# Nanobody design against a Marinimicrobia glutaredoxin

Target, glutaredoxin from a Marinimicrobia bacterium: MNQEQKDLVKNTINSNKIFVMLKGTPEQPRCGFSNRVVQVLNHFDVEYSSLNVFDNVELMNLIKEYSNWPTTPQLYVNGELIGGCDIVEELAQNGELKNILDKAK

Starting nanobody, numbered sequentially along the chain: EVQLQASGGGLVQAGGSLRLSCAASGSIVNIIVMAWYRQSPGKERELVAKSAGRYTIYADSVKGRFTISNDAAKNTVDLQMNSLKPEDTAVYYCNAKYGNLYDDGDRLKSVWGQGTQVTVSS

Predicted starting complex, target first:
């Protein structure tokens, strides 16, 4: 991955303090895992930006390479990968996700 | 393919400590999640600790007593168990979830190690 590609990924992930890479959109998730992450974010009523991977498969692959995380969805807070669906739900259930999201206020 | 080898179990007095180790081996390793589970006779396997990225998740019954850590250079995950209680007696299993960056699947692959017995005497 060259520097231009790294800069593109960093700009995408940091487009908002909370960023999520999804299959589909927040309004119309296109897979169950993406829908579950959107529902968690809706519960906390936070502002976030998103990438629909179907709109830009090349950028999706660059983000996966950048984070070394092979699955979709992916949640980022303050430019740091939190995890995919399972980790996000587990952090929500144990109360830690609220603290993580509050740091992006 | 990933293979896991758990070790470090044994007999220990209540209040004592043990350190379990789970070594990963194989020709491809993109392990994303490492976890320890345990199973007592007649009970279902339960999560003890999970390490994923920079986050760790512990069962309520072990918080403050157990610590999961990994060594990326050795491809191992360890479970430090302090202040052991008789109810911690179980077979402990390590689990890894992994995937290839260029696979189009949404799920990680899962592999289990062989169990290691921990027995805590009162």
């Amino acid at each position: 991955m060259n520097q231009e590609q790294k800069d593109l990924v960093k700009n995408t992930i940091n487009s908002n303090k909370i960023f999520v890479m999804l299959k589909g959109t927040p309004e119309q998730p296109r897979c169950g895992f993406s829908n579950r992450v959107v529902q968690v974010l809706n519960h906390f009523d936070v502002e976030y930006s998103s990438l629909n991977v179907f709109d830009n498969v090349e950028l999706m692959n660059l983000i996966k390479e950048y984070s070394n995380w092979p699955t979709t969805p992916q949640l980022y807070v303050n430019g740091e990968l939190i995890g995919g669906c399972d980790i996000v739900e587990e952090l929500a259930q144990n109360g830690e996700l609220k603290n993580i999201l509050d740091k992006a206020k | 393919e990933v293979q896991l080898q758990a070790s470090g179990g044994g007999l220990v007095q209540a209040g004592g400590s043990l350190r379990l180790s789970c070594a990963a081996s194989g020709s491809i390793v993109n392990i994303i999640v490492m976890a320890w589970y345990r199973q007592s006779p007649g009970k279902e396997r339960e999560l003890v600790a999970k390490s994923a990225g920079r986050y760790t998740i512990y069962a309520d019954s072990v918080k403050g007593r157990f610590t999961i850590s990994n060594d990326a250079a050795k491809n191992t995950v360890d479970l430090q168990m302090n202040s052991l209680k008789p109810e911690d007696t179980a077979v402990y299993y390590c689990n890894a979830k992994y995937g290839n960056l260029y696979d189009d699947g949404d799920r990680l692959k899962s592999v289990w190690g062989q169990g290691t017995q921990v027995t805590v005497s009162s």

All structures and binding effects here are computed estimates, untested by experiment.

## CDR2 beside target Glu90

The first variant changed binder threonine 56 to lysine and isoleucine 57 to arginine. Thr56 had grazed target Glu96, and Ile57 had packed against target Glu90. The pair left the predicted hold on the target far looser than that of the parent sequence, the best design so far. No reliable pose emerged, so positive charges near these glutamates were apparently not enough to make a good fit.

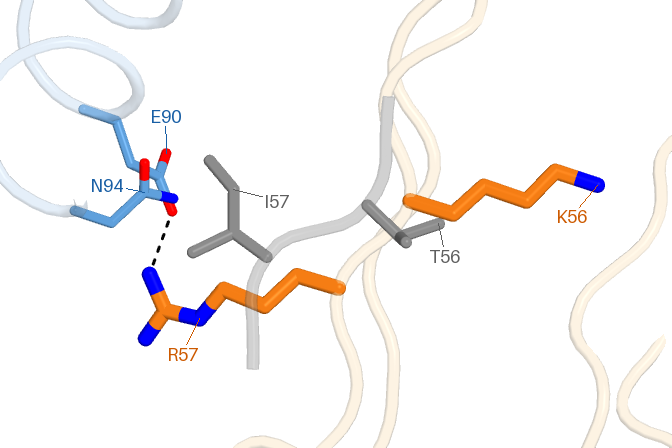
Threonine 56 to lysine and isoleucine 57 to arginine near target Glu90 and Asn94, with old side chains gray, new ones orange and target residues blue. These views use one predicted model apiece and draw its polar contacts as dashes; the text goes by what most predictions agree on, which may be fewer bonds.

Isoleucine 57 to histidine was combined with aspartate 104 to tyrosine, at a CDR3 residue that had lightly touched target Lys23. This variant likely ranked far below the parent as a binder, and its placement was uncertain. Both variants so far had removed Ile57, suggesting that its nonpolar packing mattered, though neither tested that alone.

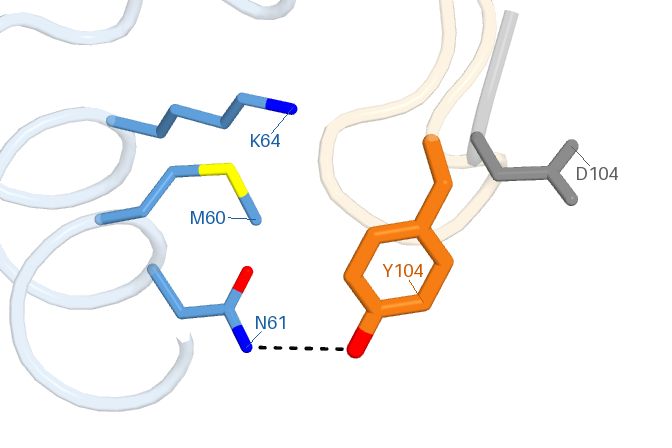
Aspartate 104 to tyrosine, with target Met60, Asn61 and Lys64.

## The target's Trp69 loop and Leu81 strand

Leucine 101 to glycine removed a CDR3 side chain that had rested on target Asn68, Trp69 and Pro70. Binding was predicted to be poorer, and the complex could not be modelled with confidence. Glycine probably left this surface uncovered while making the binder loop more flexible.

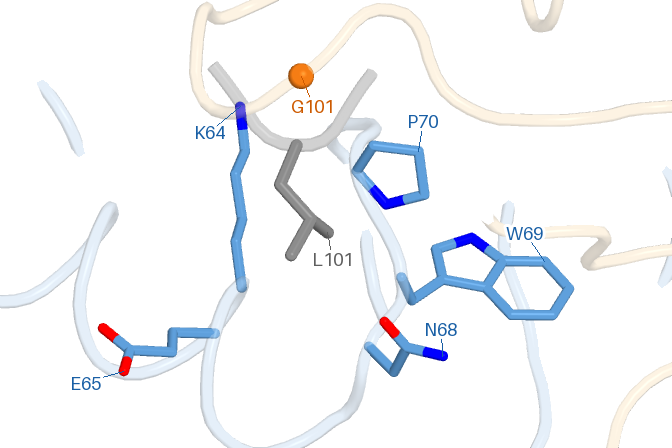
Leucine 101 to glycine, with target Lys64, Glu65, Asn68, Trp69 and Pro70.

Isoleucine 32 to alanine came with arginine 54 to alanine. Ile32 had packed on target Trp69 and Pro70, while Arg54 had formed a salt bridge with target Glu80. The computed consequence for complex formation was a gain, and this variant became the parent. Ala32 retained Trp69, and Ala54 made a backbone-to-backbone hydrogen bond with target Leu81. Binder Ala52 gained packing on Trp69 as Leu101 lost it. Smaller side chains may have let CDR2 settle against the target strand, outweighing the lost salt bridge, but neither substitution could be credited separately.

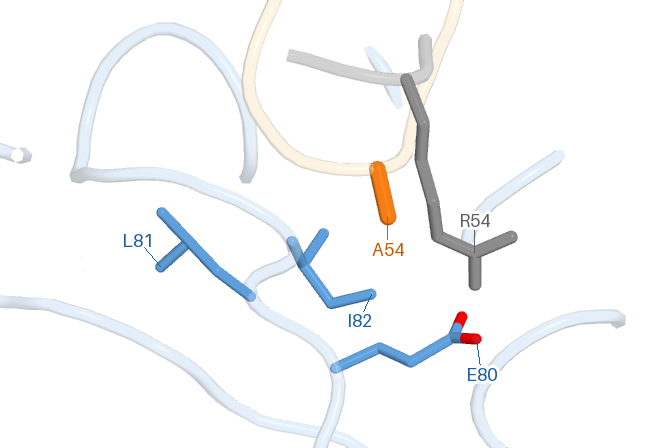
Arginine 54 to alanine, with target Glu80, Leu81 and Ile82.

Glycine 99 to alanine added a methyl group where the binder had only brushed target Pro70. The model suggested lower affinity than before. Ala99 packed on Pro70, but binder Leu101 lost its packing on target Asn68, so the new contact may have displaced a more useful one.

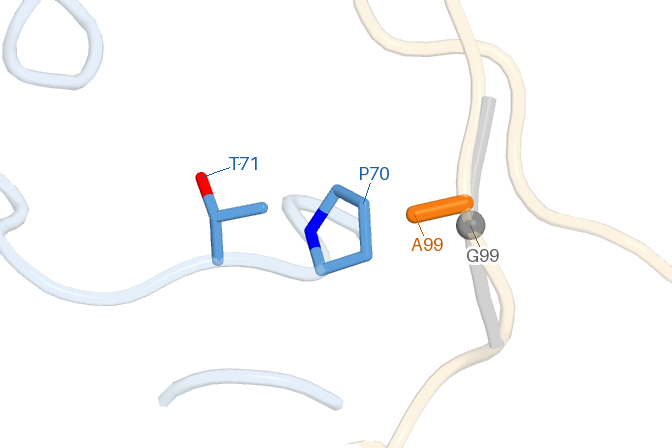
Glycine 99 to alanine, with target Pro70 and Thr71.

Alanine 52 to valine enlarged a binder residue lying against target Trp69 and Ile87. It left the predicted grip looser. Val52 kept only Trp69, and although binder Leu101 and Leu108 gained packing on that ring, the Ala54 backbone bond to target Leu81 disappeared. The branched side chain probably pushed CDR2 away from the strand.

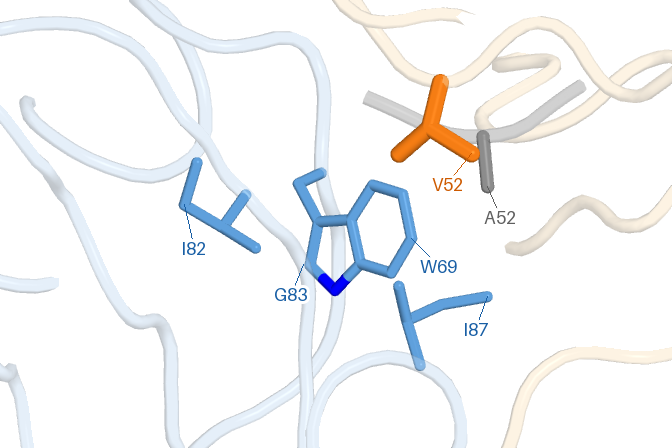
Alanine 52 to valine, with target Trp69, Ile82, Gly83 and Ile87.

With alanine 52 to isoleucine, at the same spot between Trp69 and Ile87, the binder likely ranked below the parent. Ile52 kept Trp69 and binder Leu108 gained it, but the backbone bond was again lost. So was the packing of binder Ile57 on target Glu90 and of binder Asp106 on target Lys23. Both results pointed to a site with little spare room.

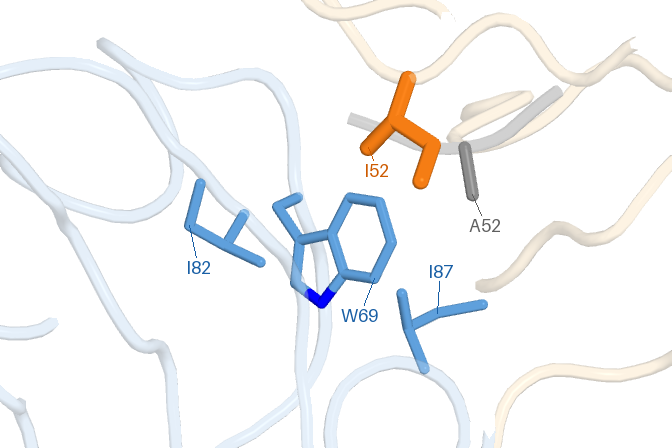
Alanine 52 to isoleucine, with target Trp69, Ile82 and Ile87.

Tyrosine 55 to arginine was paired with glycine 99 to tyrosine. Tyr55 had covered target Ile82, Leu91 and Ile100, and Gly99 had just reached target Pro70. Binding was expected to be far poorer, with no dependable pose. Either a charge on a hydrophobic patch or a ring where even alanine had been unfavorable could have been responsible.

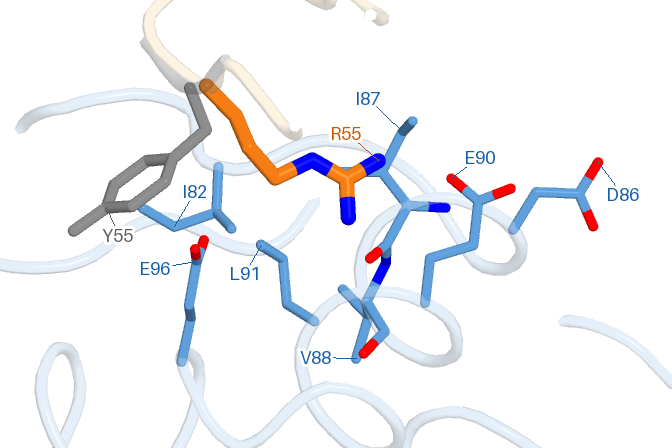
Tyrosine 55 to arginine, overlaid on the parent's pose, with target residues including Ile82, Ile87, Glu90 and Leu91.

Glycine 53 to tryptophan altered a binder position in faint contact with target Trp69, Leu81 and Ile82. The computed effect on complex formation was a loss. Trp53 found no consistent contact, and neighboring Ala54 lost its backbone bond to Leu81. As at position 52, bulk seemed to hinder the close approach of the two backbones.

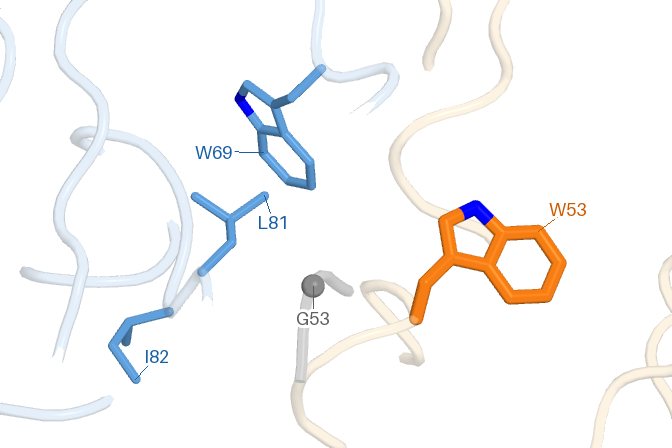
Glycine 53 to tryptophan, with target Trp69, Leu81 and Ile82.

## CDR3 and its target neighbors

Aspartate 103 to tryptophan accompanied arginine 107 to aspartate. Asp103 had skimmed target Lys64, and Arg107 had packed on target Phe33. The model suggested much lower affinity and gave no trustworthy pose. The tryptophan may have crowded the loop, or the short aspartate may have covered Phe33 poorly.

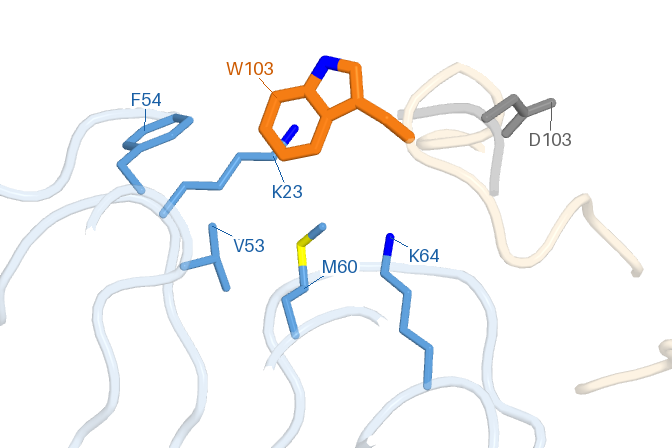
Aspartate 103 to tryptophan, overlaid on the parent's pose, with target residues including Lys23, Phe54, Met60 and Lys64.

Glycine 105 to serine changed a binder residue at the fringe of target Pro70 and Thr71. It left the predicted hold tighter and was carried into the new parent. Ser105 touched the same residues just as lightly, so the contacts did not explain the gain. Serine may have steadied the loop.

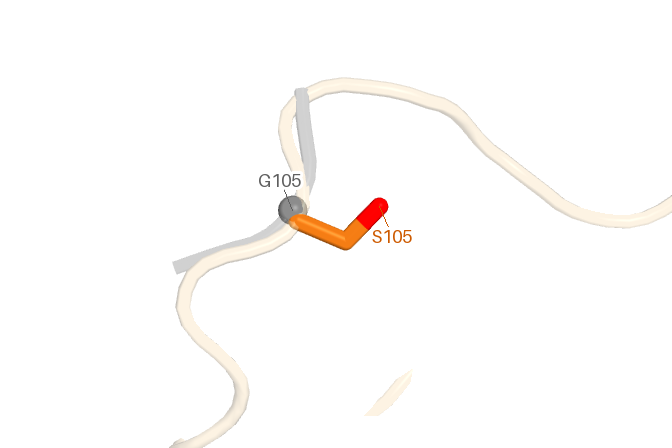
Glycine 105 to serine, with no target residue close enough to be drawn.

Alanine 54 to glycine, glycine 99 to asparagine and serine 105 to isoleucine were made together. In this parent, Ala54 packed on target Glu80 as well as bonding to Leu81, while Gly99 grazed Pro70 and Ser105 grazed Pro70 and Thr71. The variant likely ranked far below the parent as a binder. Gly54 kept the bond but lost the packing, Asn99 pressed on Pro70, and Ile105 brushed only Thr71. Binder Leu101 lost its packing on target Glu65, echoing its disturbance by Ala99, although no single substitution could be blamed.

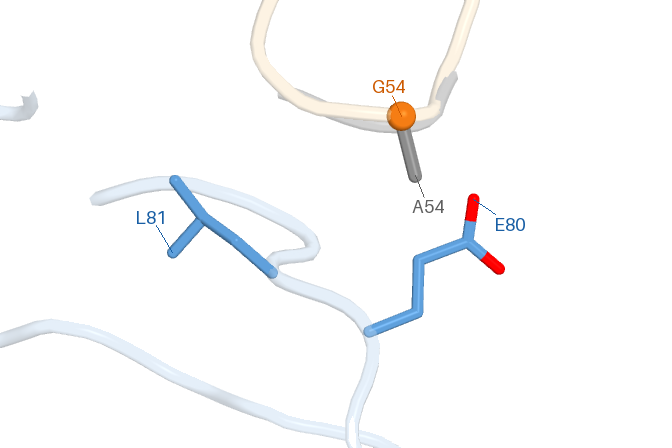
Alanine 54 to glycine, with target Glu80 and Leu81.

## CDR2 and CDR1 along the target's loop, strand and helix

Lysine 50 to threonine was combined with alanine 54 to leucine and tyrosine 55 to histidine. Lys50 had formed a salt bridge with target Glu90, Ala54 had engaged Glu80 and Leu81, and Tyr55 had packed on Ile82 and Ile100. Binding was predicted to be far poorer. Thr50 had no stable contact, Leu54 merely brushed Glu80 and lacked the backbone bond, and His55 kept only target Ile100. Eroding several CDR2 anchors at once probably accounted for the drop.

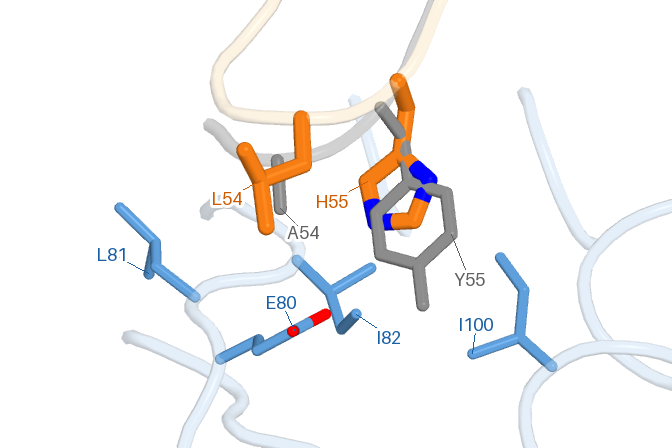
Tyrosine 55 to histidine and alanine 54 to leucine, with target Glu80, Leu81, Ile82 and Ile100.

Valine 33 to isoleucine lengthened a CDR1 side chain resting on target Trp69. It made little difference to computed complex formation, and the parent was retained. Ile33 reached target Ile87 as well, so there appeared to be room for the extra carbon but little benefit from it alone.

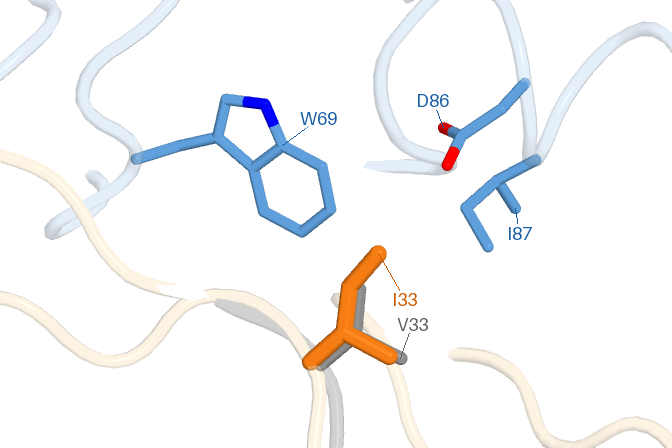
Valine 33 to isoleucine, with target Trp69, Asp86 and Ile87.

Asparagine 30 to lysine replaced a binder residue that had hydrogen-bonded to target Asn68 and packed on Pro70. The model suggested that affinity fell. Lys30 only skimmed both, and binder Leu101 lost its packing on target Glu65. The long, charged side chain perhaps fitted this spot less well than compact asparagine.

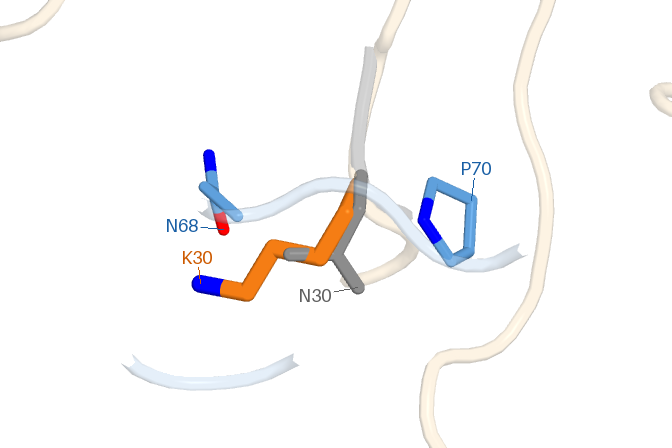
Asparagine 30 to lysine, with target Asn68 and Pro70.

Asparagine 30 to lysine was then joined with valine 33 to isoleucine, altering the contacts with target Asn68, Pro70 and Trp69 together. The predicted hold was looser than the parent's. Ile33 again reached Ile87, and this time Lys30 preserved both the hydrogen bond and the packing. However, binder Ala54 lost its packing on target Glu80, and Leu101 again lost Glu65. That shared loss suggested that lysine's cost lay in unsettling its neighbors more than in breaking a hydrogen bond.

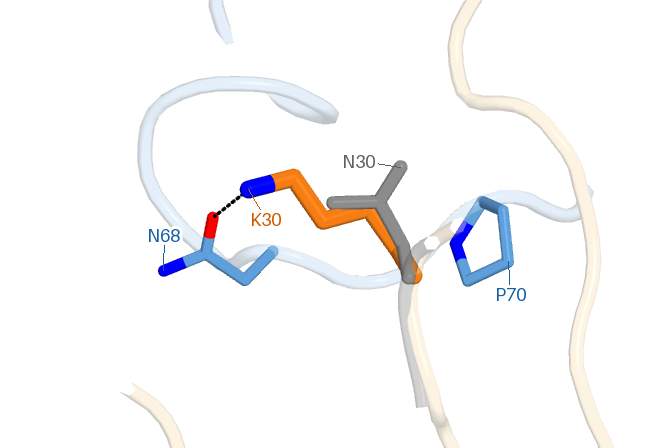
Asparagine 30 to lysine in the double variant, with target Asn68 and Pro70.

Valine 33 to isoleucine was also combined with tyrosine 55 to valine and arginine 107 to glutamate. The old residues had packed, respectively, on target Trp69, on Ile82 and Ile100, and on Phe33. This variant likely ranked far above the parent as a binder and replaced it. Ile33 added Ile87, Val55 kept Ile82 while trading Ile100 for Leu91, and Glu107 still packed on Phe33. Compact, nonpolar valine may have suited the aliphatic patch, and glutamate, being longer than aspartate, may have offered enough chain to cover Phe33. Since Ile33 alone had been neutral, the gain probably involved one or both of the other substitutions.

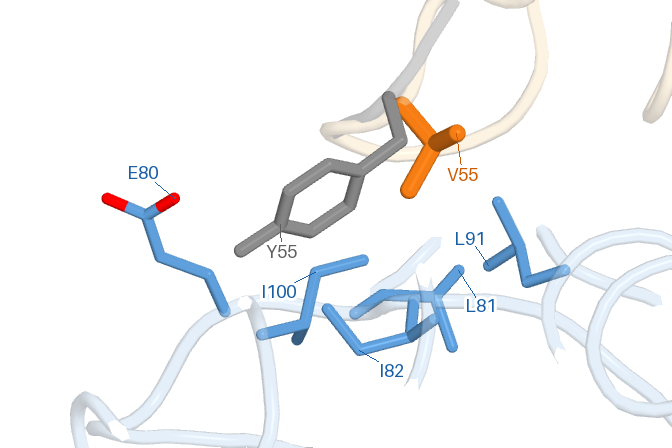
Tyrosine 55 to valine, with target Glu80, Leu81, Ile82, Leu91 and Ile100.

## What the target wants from a binder

The best design carried Ala32, Ile33, Ala54, Val55, Ser105 and Glu107. It had a confidently modelled interface and was predicted to bind far better than the starting nanobody.

Final sequence: EVQLQASGGGLVQAGGSLRLSCAASGSIVNIAIMAWYRQSPGKERELVAKSAGAVTIYADSVKGRFTISNDAAKNTVDLQMNSLKPEDTAVYYCNAKYGNLYDDSDELKSVWGQGTQVTVSS

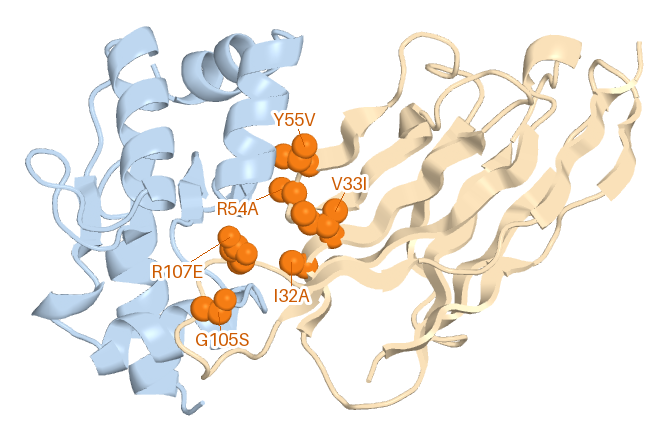
The final complex, with the target pale blue, the binder pale orange and side chains that differ from the start as orange spheres.

The predictions favored a close, largely nonpolar fit around target Trp69 and Ile87, with alanine at binder positions 32 and 52 and valine or isoleucine at 33. The small Ala52, Gly53 and Ala54 accompanied a backbone bond to target Leu81, while aliphatic Val55 and Ile57 covered target Ile82, Glu90 and Leu91.

In CDR3, the favored design kept Leu101 against target Lys64, Glu65, Asn68 and Pro70, and Leu108 against Pro70 and Thr71, with glycine at 99 and serine at 105. Binder Asp106 and Glu107 packed on target Phe33. Its polar contacts included salt bridges from binder Lys50 to target Glu90, framework Lys63 to Glu96, and Asp106 to Lys23. Hydrogen bonds linked binder Asn30 to target Asn68, Tyr102 to Glu65, and Asp104 to Lys23 through the backbone.

The predictions disfavored added bulk at binder positions 52, 53 and 99, removal of the Leu101 side chain, and lysine at 30. Arginine or histidine at 55 or 57 also fared badly, though only ever alongside other substitutions. Overall, the models favored preserving close backbone approach and existing packing over adding a contact at their expense.